The starting design is an antibody Fv directed at a STAS-like domain-containing protein from Limosilactobacillus.

Target: MKKIIVKDLIKSDSATSPEKAEPLYNALVESVNNEEKVSVDFSNLVTITTAFFNSSIGKLYSTYSADTLNKFIKLDGKTLTTLQFDKLKLVMQNAKSKLSENDIQEEID

Starting design: VH: EVQLEESGGGLVTPGGSLRLSCAASGYYFNLFDKSWVRQTPEKRLEWVAFINFDGSEKSYPDTVKGRFTISRDDAKNTLYLQMSSLQSEDTAMYYCTREDRILIDYWGRGTTLTVSS VL: QAVVTQESALTTSPGETVTLTCRSSTGAVTDAHYANWVQEKPDHLFTGLIGAKGRKAAGVPVRFSGSLIGGKAALTITGAQTEDEAIYFCALLLNDRWVFGGGTKLTVL

Every structure and outcome here is computed; no binding was measured. Binder residues are marked HC (heavy chain) or LC (light chain), unmarked residues are the target's, and numbering is sequential along each chain.

In CDR-H1, HC Tyr28 lies against Leu69, Asn70, Leu75 and Met92 and hydrogen-bonds to the Ile73 and Leu75 backbones, while HC Leu31 meets Leu75, Phe85, Leu88 and Met92. In CDR-H2, HC Phe53 covers Gly77, Lys78 and Phe85. In CDR-H3, HC Asp100 pairs with Lys89 and hydrogen-bonds to Gln93, and HC Arg101 touches Asp86. This design is the first incumbent, meaning the best so far.

Problem: Is HC Tyr28→Leu + HC Asp100→Ile better than the incumbent, worse, or the same?

Solution: Predicted worse. These aliphatic side chains can supply neither the tyrosine's hydrogen bonds nor the Lys89 salt bridge. No reliable pose emerges, so either loss might matter.

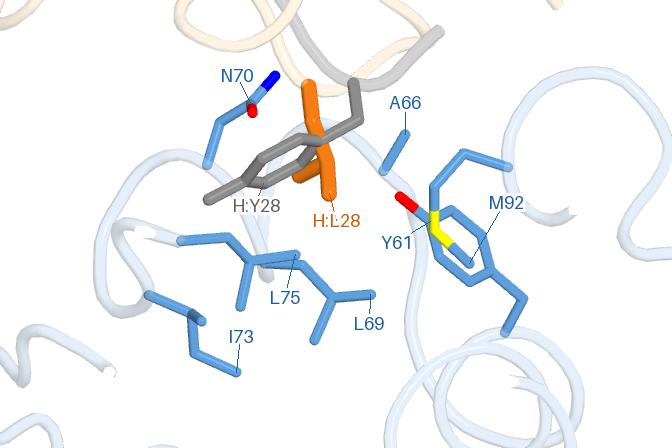
HC Tyr28→Leu, old side chain gray and new orange, with target residues including Leu69, Ile73 and Leu75 in blue. Here and below, any dashes link polar atoms that lie close in one sampled model; a bond that most other predictions lack is treated as absent in the text.

Problem: Is HC Phe53→Asp + HC Asp100→Thr a downgrade?

Solution: Yes, a predicted downgrade. The variant's placement is uncertain, but it gives up both the ring against Phe85 and the charge facing Lys89.

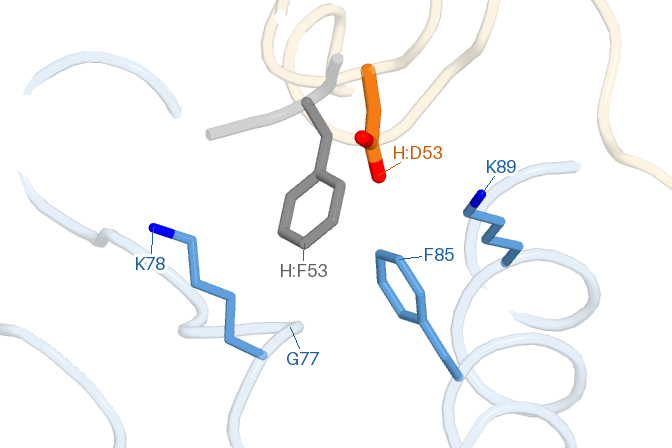
HC Phe53→Asp with Gly77, Lys78, Phe85 and Lys89.

Problem: Imagine HC Asn30→Gly + HC Ile102→Tyr. How would affinity compare?

Solution: Predicted affinity is much higher, making this the incumbent. HC Asn30 only grazes the target, its replacement touches even less, and HC position 102 has no stable contact either way. HC Asp100 loses its Gln93 bond. The contacts do not explain the gain.

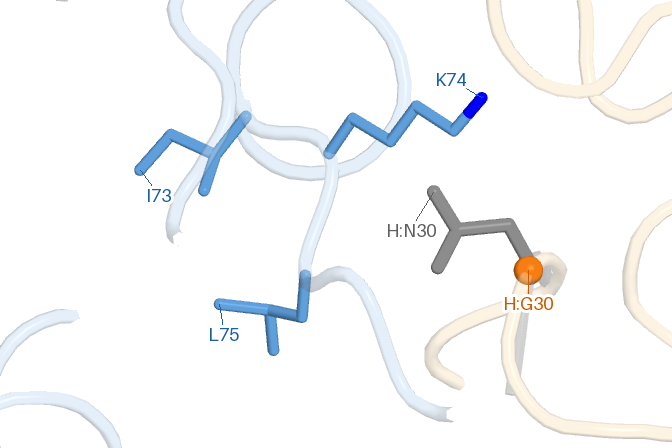
HC Asn30→Gly with Ile73, Lys74 and Leu75.

Problem: Does HC Tyr28→Arg + HC Arg101→Pro bind more tightly or more loosely?

Solution: Far more loosely, the prediction says, with no dependable pose. Arginine brings charge to a position facing nonpolar Leu75 and Met92, and proline removes the salt bridge HC Arg101 now makes with Asp86. Their effects cannot be separated here.

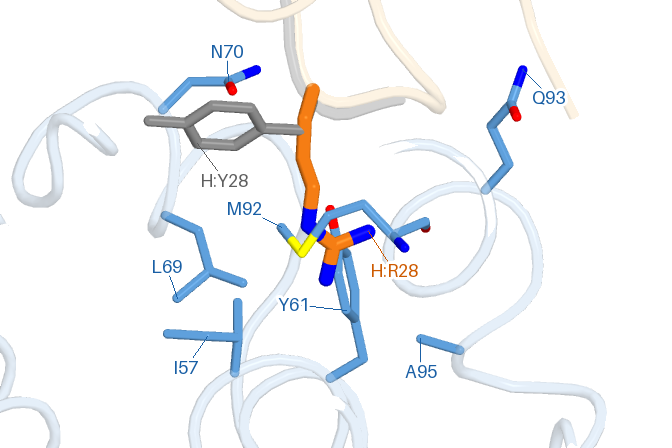
HC Tyr28→Arg, overlaid on the earlier pose, with Tyr61, Leu69 and Met92.

Problem: Is HC Asp54→Trp + HC Arg101→Tyr better, worse, or the same?

Solution: Predicted much worse. Aromatic rings replace the salt-bridge partners of Lys78 and Asp86. Lost charge pairing or added bulk could be responsible, but the variant cannot be placed reliably.

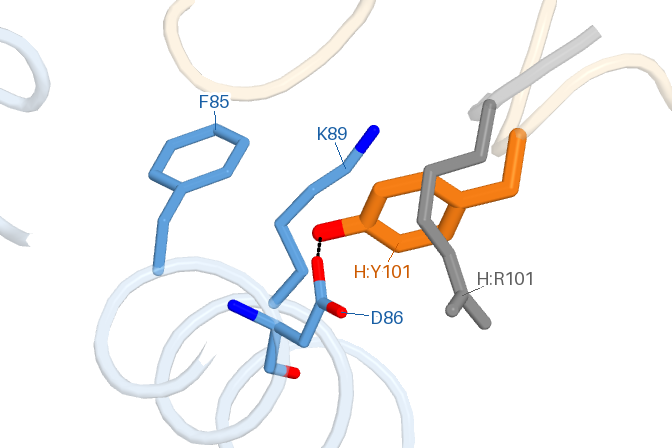
HC Arg101→Tyr with Phe85, Asp86 and Lys89.

Problem: Should HC Tyr27→Val + HC Arg98→Leu count as a downgrade?

Solution: Yes, as modelled. The backbone bond from HC position 27 to Asn70 disappears, as does HC Arg98's faint contact with Gln93. The binder shifts, and HC Tyr28 bonds to Leu69 instead of Leu75. New links, from HC Gly30 to Leu75 and HC Asp33 to Lys78, apparently do not compensate.

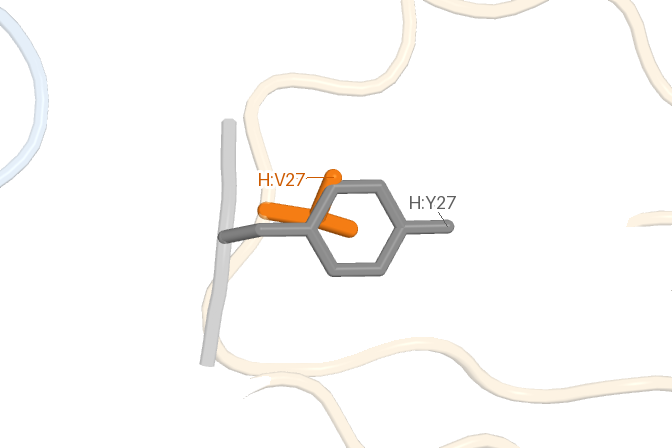
HC Tyr27→Val, the old binder overlaid on the new pose, with no target residue close enough to draw.

Problem: Suppose the incumbent gains HC Ser56→Glu + HC Arg101→Pro + LC Asp96→Gly. What happens to affinity?

Solution: Predicted affinity rises greatly, and this becomes the incumbent. The binder repositions, trading HC Arg101's Asp86 bridge for proline resting on Gly77, Lys78 and Phe85. HC Gly30 bonds backbone to backbone with Leu75, HC Phe32 reaches Phe85, and HC Tyr28 switches a bond from Leu75 to Leu69, while CDR-H1's backbone bonds to Asn70 go. HC Glu56 only brushes Met1, and LC Gly96 has no stable contact. Proline's nonpolar ring plausibly suits Phe85, though no mutation is isolated; its earlier failure may reflect the accompanying HC Tyr28→Arg.

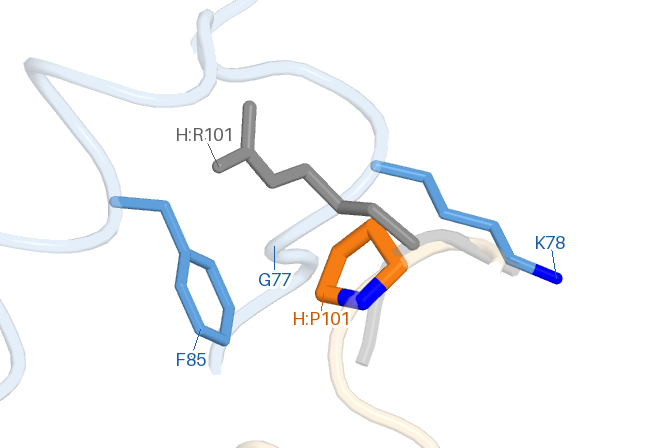
HC Arg101→Pro with Gly77, Lys78 and Phe85, the old binder overlaid on the new pose.

Problem: Does HC Phe32→Glu + HC Phe53→His tighten or loosen binding?

Solution: Predicted binding is far looser. Glutamate abandons the ring's contacts with Phe85 and Lys89. Histidine stays against Lys74, Leu75 and Asp76 and bonds to Ser39, but HC Tyr28 loses Leu69 and Asn70. Reduced nonpolar packing is a likely cost, despite new contacts from HC Tyr27.

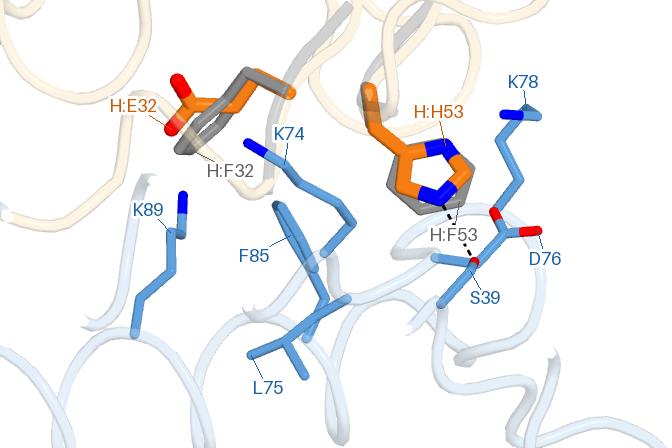
HC Phe32→Glu + HC Phe53→His with Ser39, Lys74, Phe85 and Lys89.

Problem: Is HC Asp33→Phe + HC Pro101→Ile better, worse, or the same?

Solution: Much worse in the prediction, with no trustworthy pose. Phenylalanine cannot keep HC Asp33's salt bridge to Lys78, and isoleucine lacks the backbone constraint that may hold CDR-H3 against Phe85.

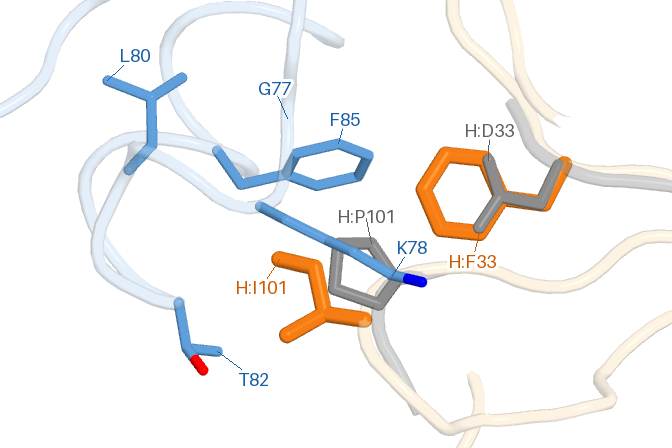
HC Asp33→Phe + HC Pro101→Ile, overlaid on the earlier pose, with Gly77, Lys78 and Phe85.

Problem: Is HC Tyr28→Leu + HC Asp54→Lys + HC Asp100→Val a downgrade?

Solution: Yes, a large predicted one. The pose is unresolved, but the chemistry suggests several costs: no hydroxyl for the Leu69 and Ile73 backbones, a positive charge near Lys74, and no acid at HC position 100 for Lys89.

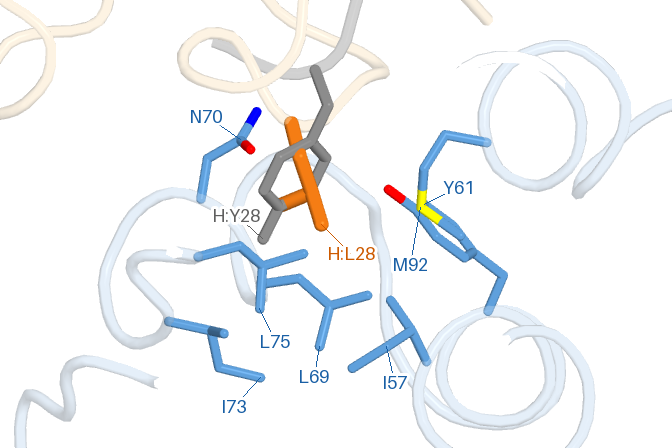
HC Tyr28→Leu with Leu69, Ile73, Leu75 and Met92.

Problem: Imagine HC Tyr28→Phe + HC Leu31→Phe + HC Phe32→Tyr. How would affinity compare?

Solution: Computed affinity is lower. HC Phe28 keeps the packing but loses the bonds to Leu69 and Ile73. HC Phe31 adds contact with Lys89, while HC Tyr32 loses it. The missing hydrogen bonds are a plausible cause, though all three mutations could contribute.

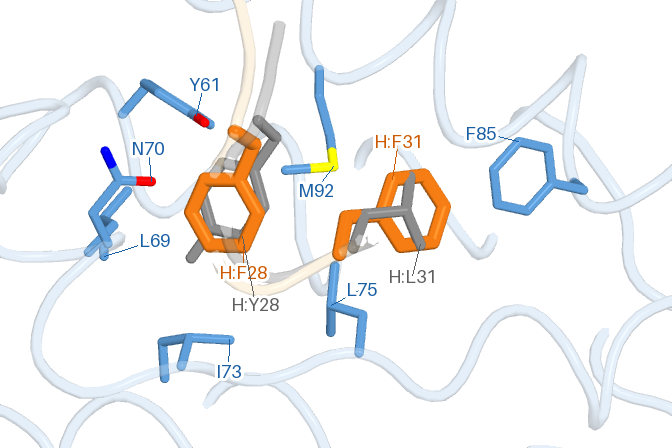
HC Tyr28→Phe + HC Leu31→Phe with Leu69, Ile73, Leu75 and Phe85.

Problem: Does HC Phe53→Tyr + HC Asp54→Ser bind more tightly or more loosely?

Solution: Far more loosely, as modelled. The ring moves from Ser39, Lys74, Leu75 and Asp76 to Gly77, Lys78 and Phe85, and HC position 54 exchanges Met1 and Lys74 for Lys78. Several starting contacts return as the binder shifts, but HC Tyr28 loses Leu69 and HC Gly30 loses its Leu75 bond, apparently a poor trade.

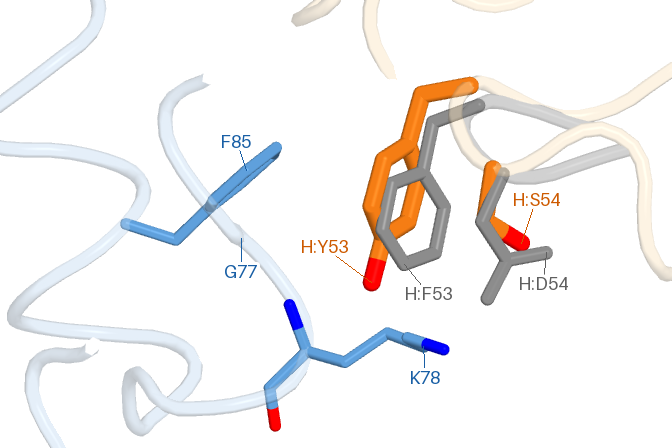
HC Phe53→Tyr + HC Asp54→Ser with Gly77, Lys78 and Phe85, the old binder overlaid on the new pose.

Problem: Is HC Phe32→Leu + HC Phe53→Met + HC Asp100→Glu better, worse, or the same?

Solution: Predicted far worse. Leucine keeps Phe85 but loses Lys89, methionine loses Ser39, and glutamate preserves the Lys89 bridge. CDR-H1's bonds to Leu69 and Leu75 also disappear, suggesting that the aromatic rings help seat that loop.

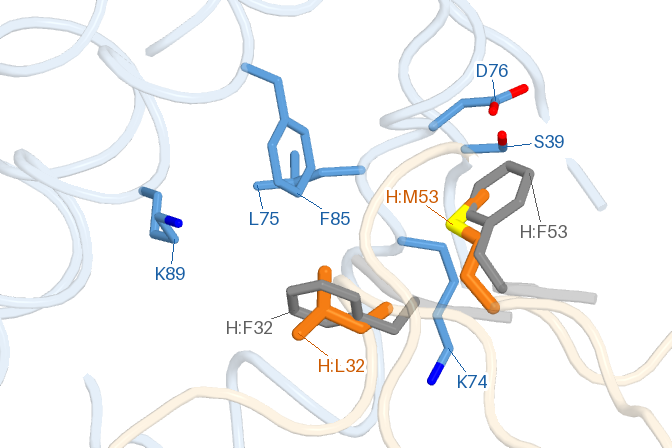
HC Phe32→Leu + HC Phe53→Met with Ser39, Leu75, Phe85 and Lys89.

Problem: Should HC Phe29→Met + HC Asn52→Ser count as a downgrade?

Solution: No, it is a predicted upgrade and becomes the incumbent. HC Phe29 merely brushes Asn70, and neither new residue touches the target consistently, so the contacts leave this gain unexplained.

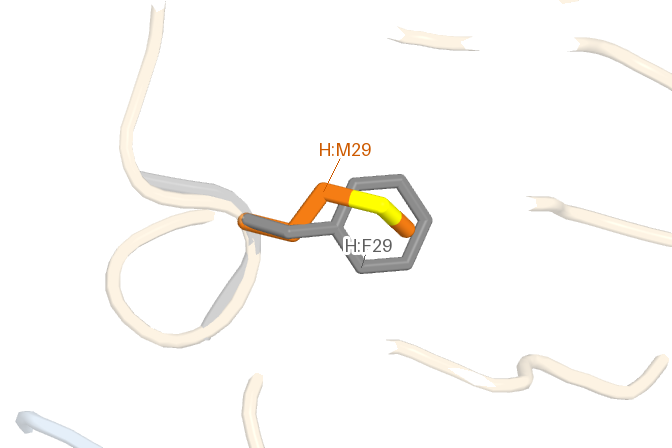
HC Phe29→Met, with no target residue near enough to show.

Problem: Picture HC Arg98→Asp + HC Tyr102→Ser. How would affinity compare?

Solution: Expected affinity is much lower. Removing arginine relieves a like-charge approach to Lys89, yet HC Asp100 loses its bridge to that lysine. Serine only grazes Thr82, whereas HC Tyr102 now leans on Lys78. Either loss could outweigh the relief.

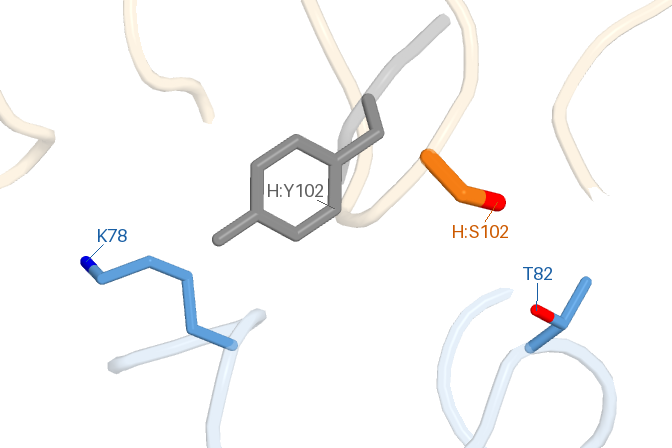
HC Tyr102→Ser with Lys78 and Thr82.

Problem: Does HC Tyr28→Gly + HC Leu31→Ile + HC Pro101→Trp tighten or loosen binding?

Solution: Predicted binding loosens greatly. Glycine forfeits the tyrosine's packing and hydrogen bonds, and isoleucine trades Leu88 and Lys89 for Met92. Tryptophan bonds to the Gly77 and Leu80 backbones, and HC Met29 reaches Tyr61, Leu69 and Ile73, but these gains seem insufficient.

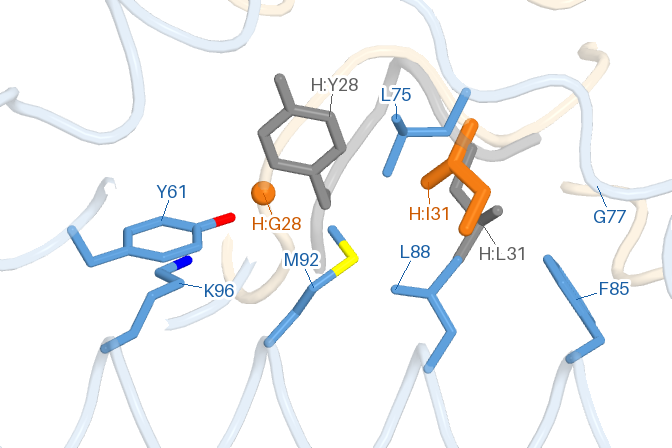
HC Tyr28→Gly + HC Leu31→Ile with Tyr61, Leu75, Phe85 and Met92.

Problem: Is HC Glu56→Ser + HC Asp100→Glu better, worse, or the same?

Solution: Predicted about the same, so the incumbent stays. Serine loses only a faint touch on Met1, and glutamate keeps both the Phe85 contact and the Lys89 bridge. Either acid seems acceptable at HC position 100.

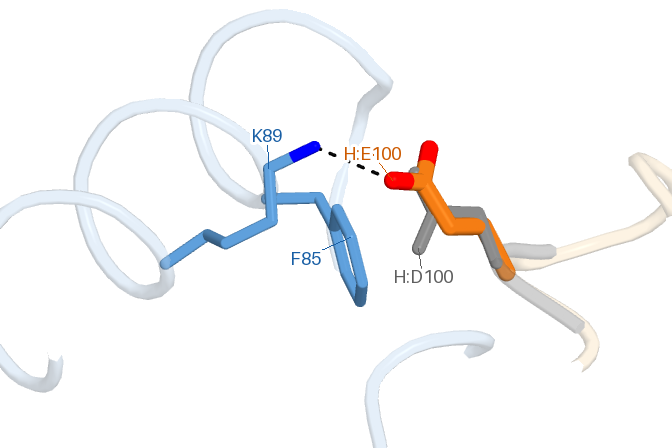
HC Asp100→Glu with Phe85 and Lys89.

The best design carries HC Phe29→Met + HC Asn30→Gly + HC Asn52→Ser + HC Ser56→Glu + HC Arg101→Pro + HC Ile102→Tyr + LC Asp96→Gly. It is predicted to be far better than the start, with a confidently modelled interface.

Final design: VH: EVQLEESGGGLVTPGGSLRLSCAASGYYMGLFDKSWVRQTPEKRLEWVAFISFDGEEKSYPDTVKGRFTISRDDAKNTLYLQMSSLQSEDTAMYYCTREDPYLIDYWGRGTTLTVSS VL: QAVVTQESALTTSPGETVTLTCRSSTGAVTDAHYANWVQEKPDHLFTGLIGAKGRKAAGVPVRFSGSLIGGKAALTITGAQTEDEAIYFCALLLNGRWVFGGGTKLTVL

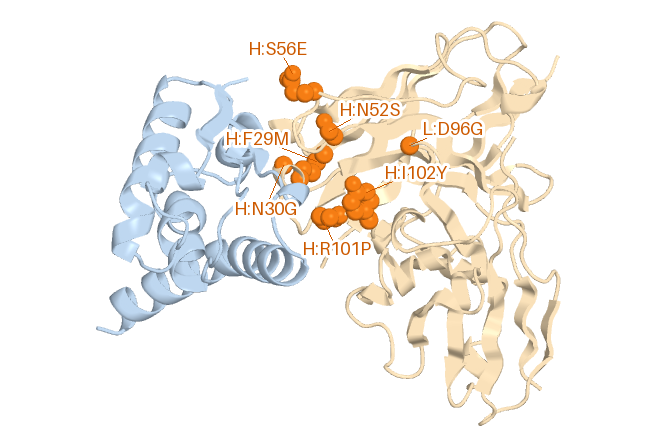
The final complex, target pale blue and binder pale orange, with side chains that differ from the start as orange spheres.

The predictions favor a binder that covers the nonpolar surface around Leu75, Phe85 and Met92 while hydrogen-bonding to the nearby backbone. That means tyrosine at HC 28 for both ring and hydroxyl, glycine at HC 30 against the Leu75 backbone, leucine at HC 31, phenylalanines at HC 32 and HC 53, proline at HC 101 and tyrosine at HC 102. Acids at HC 33 and HC 100 meet Lys78 and Lys89. Because mutations always come in groups, each preference is an inference. The predictions disfavor replacing HC Tyr28 or HC Asp54, exchanging the interface phenylalanines even for similar residues, and removing the acids that pair with the target's lysines.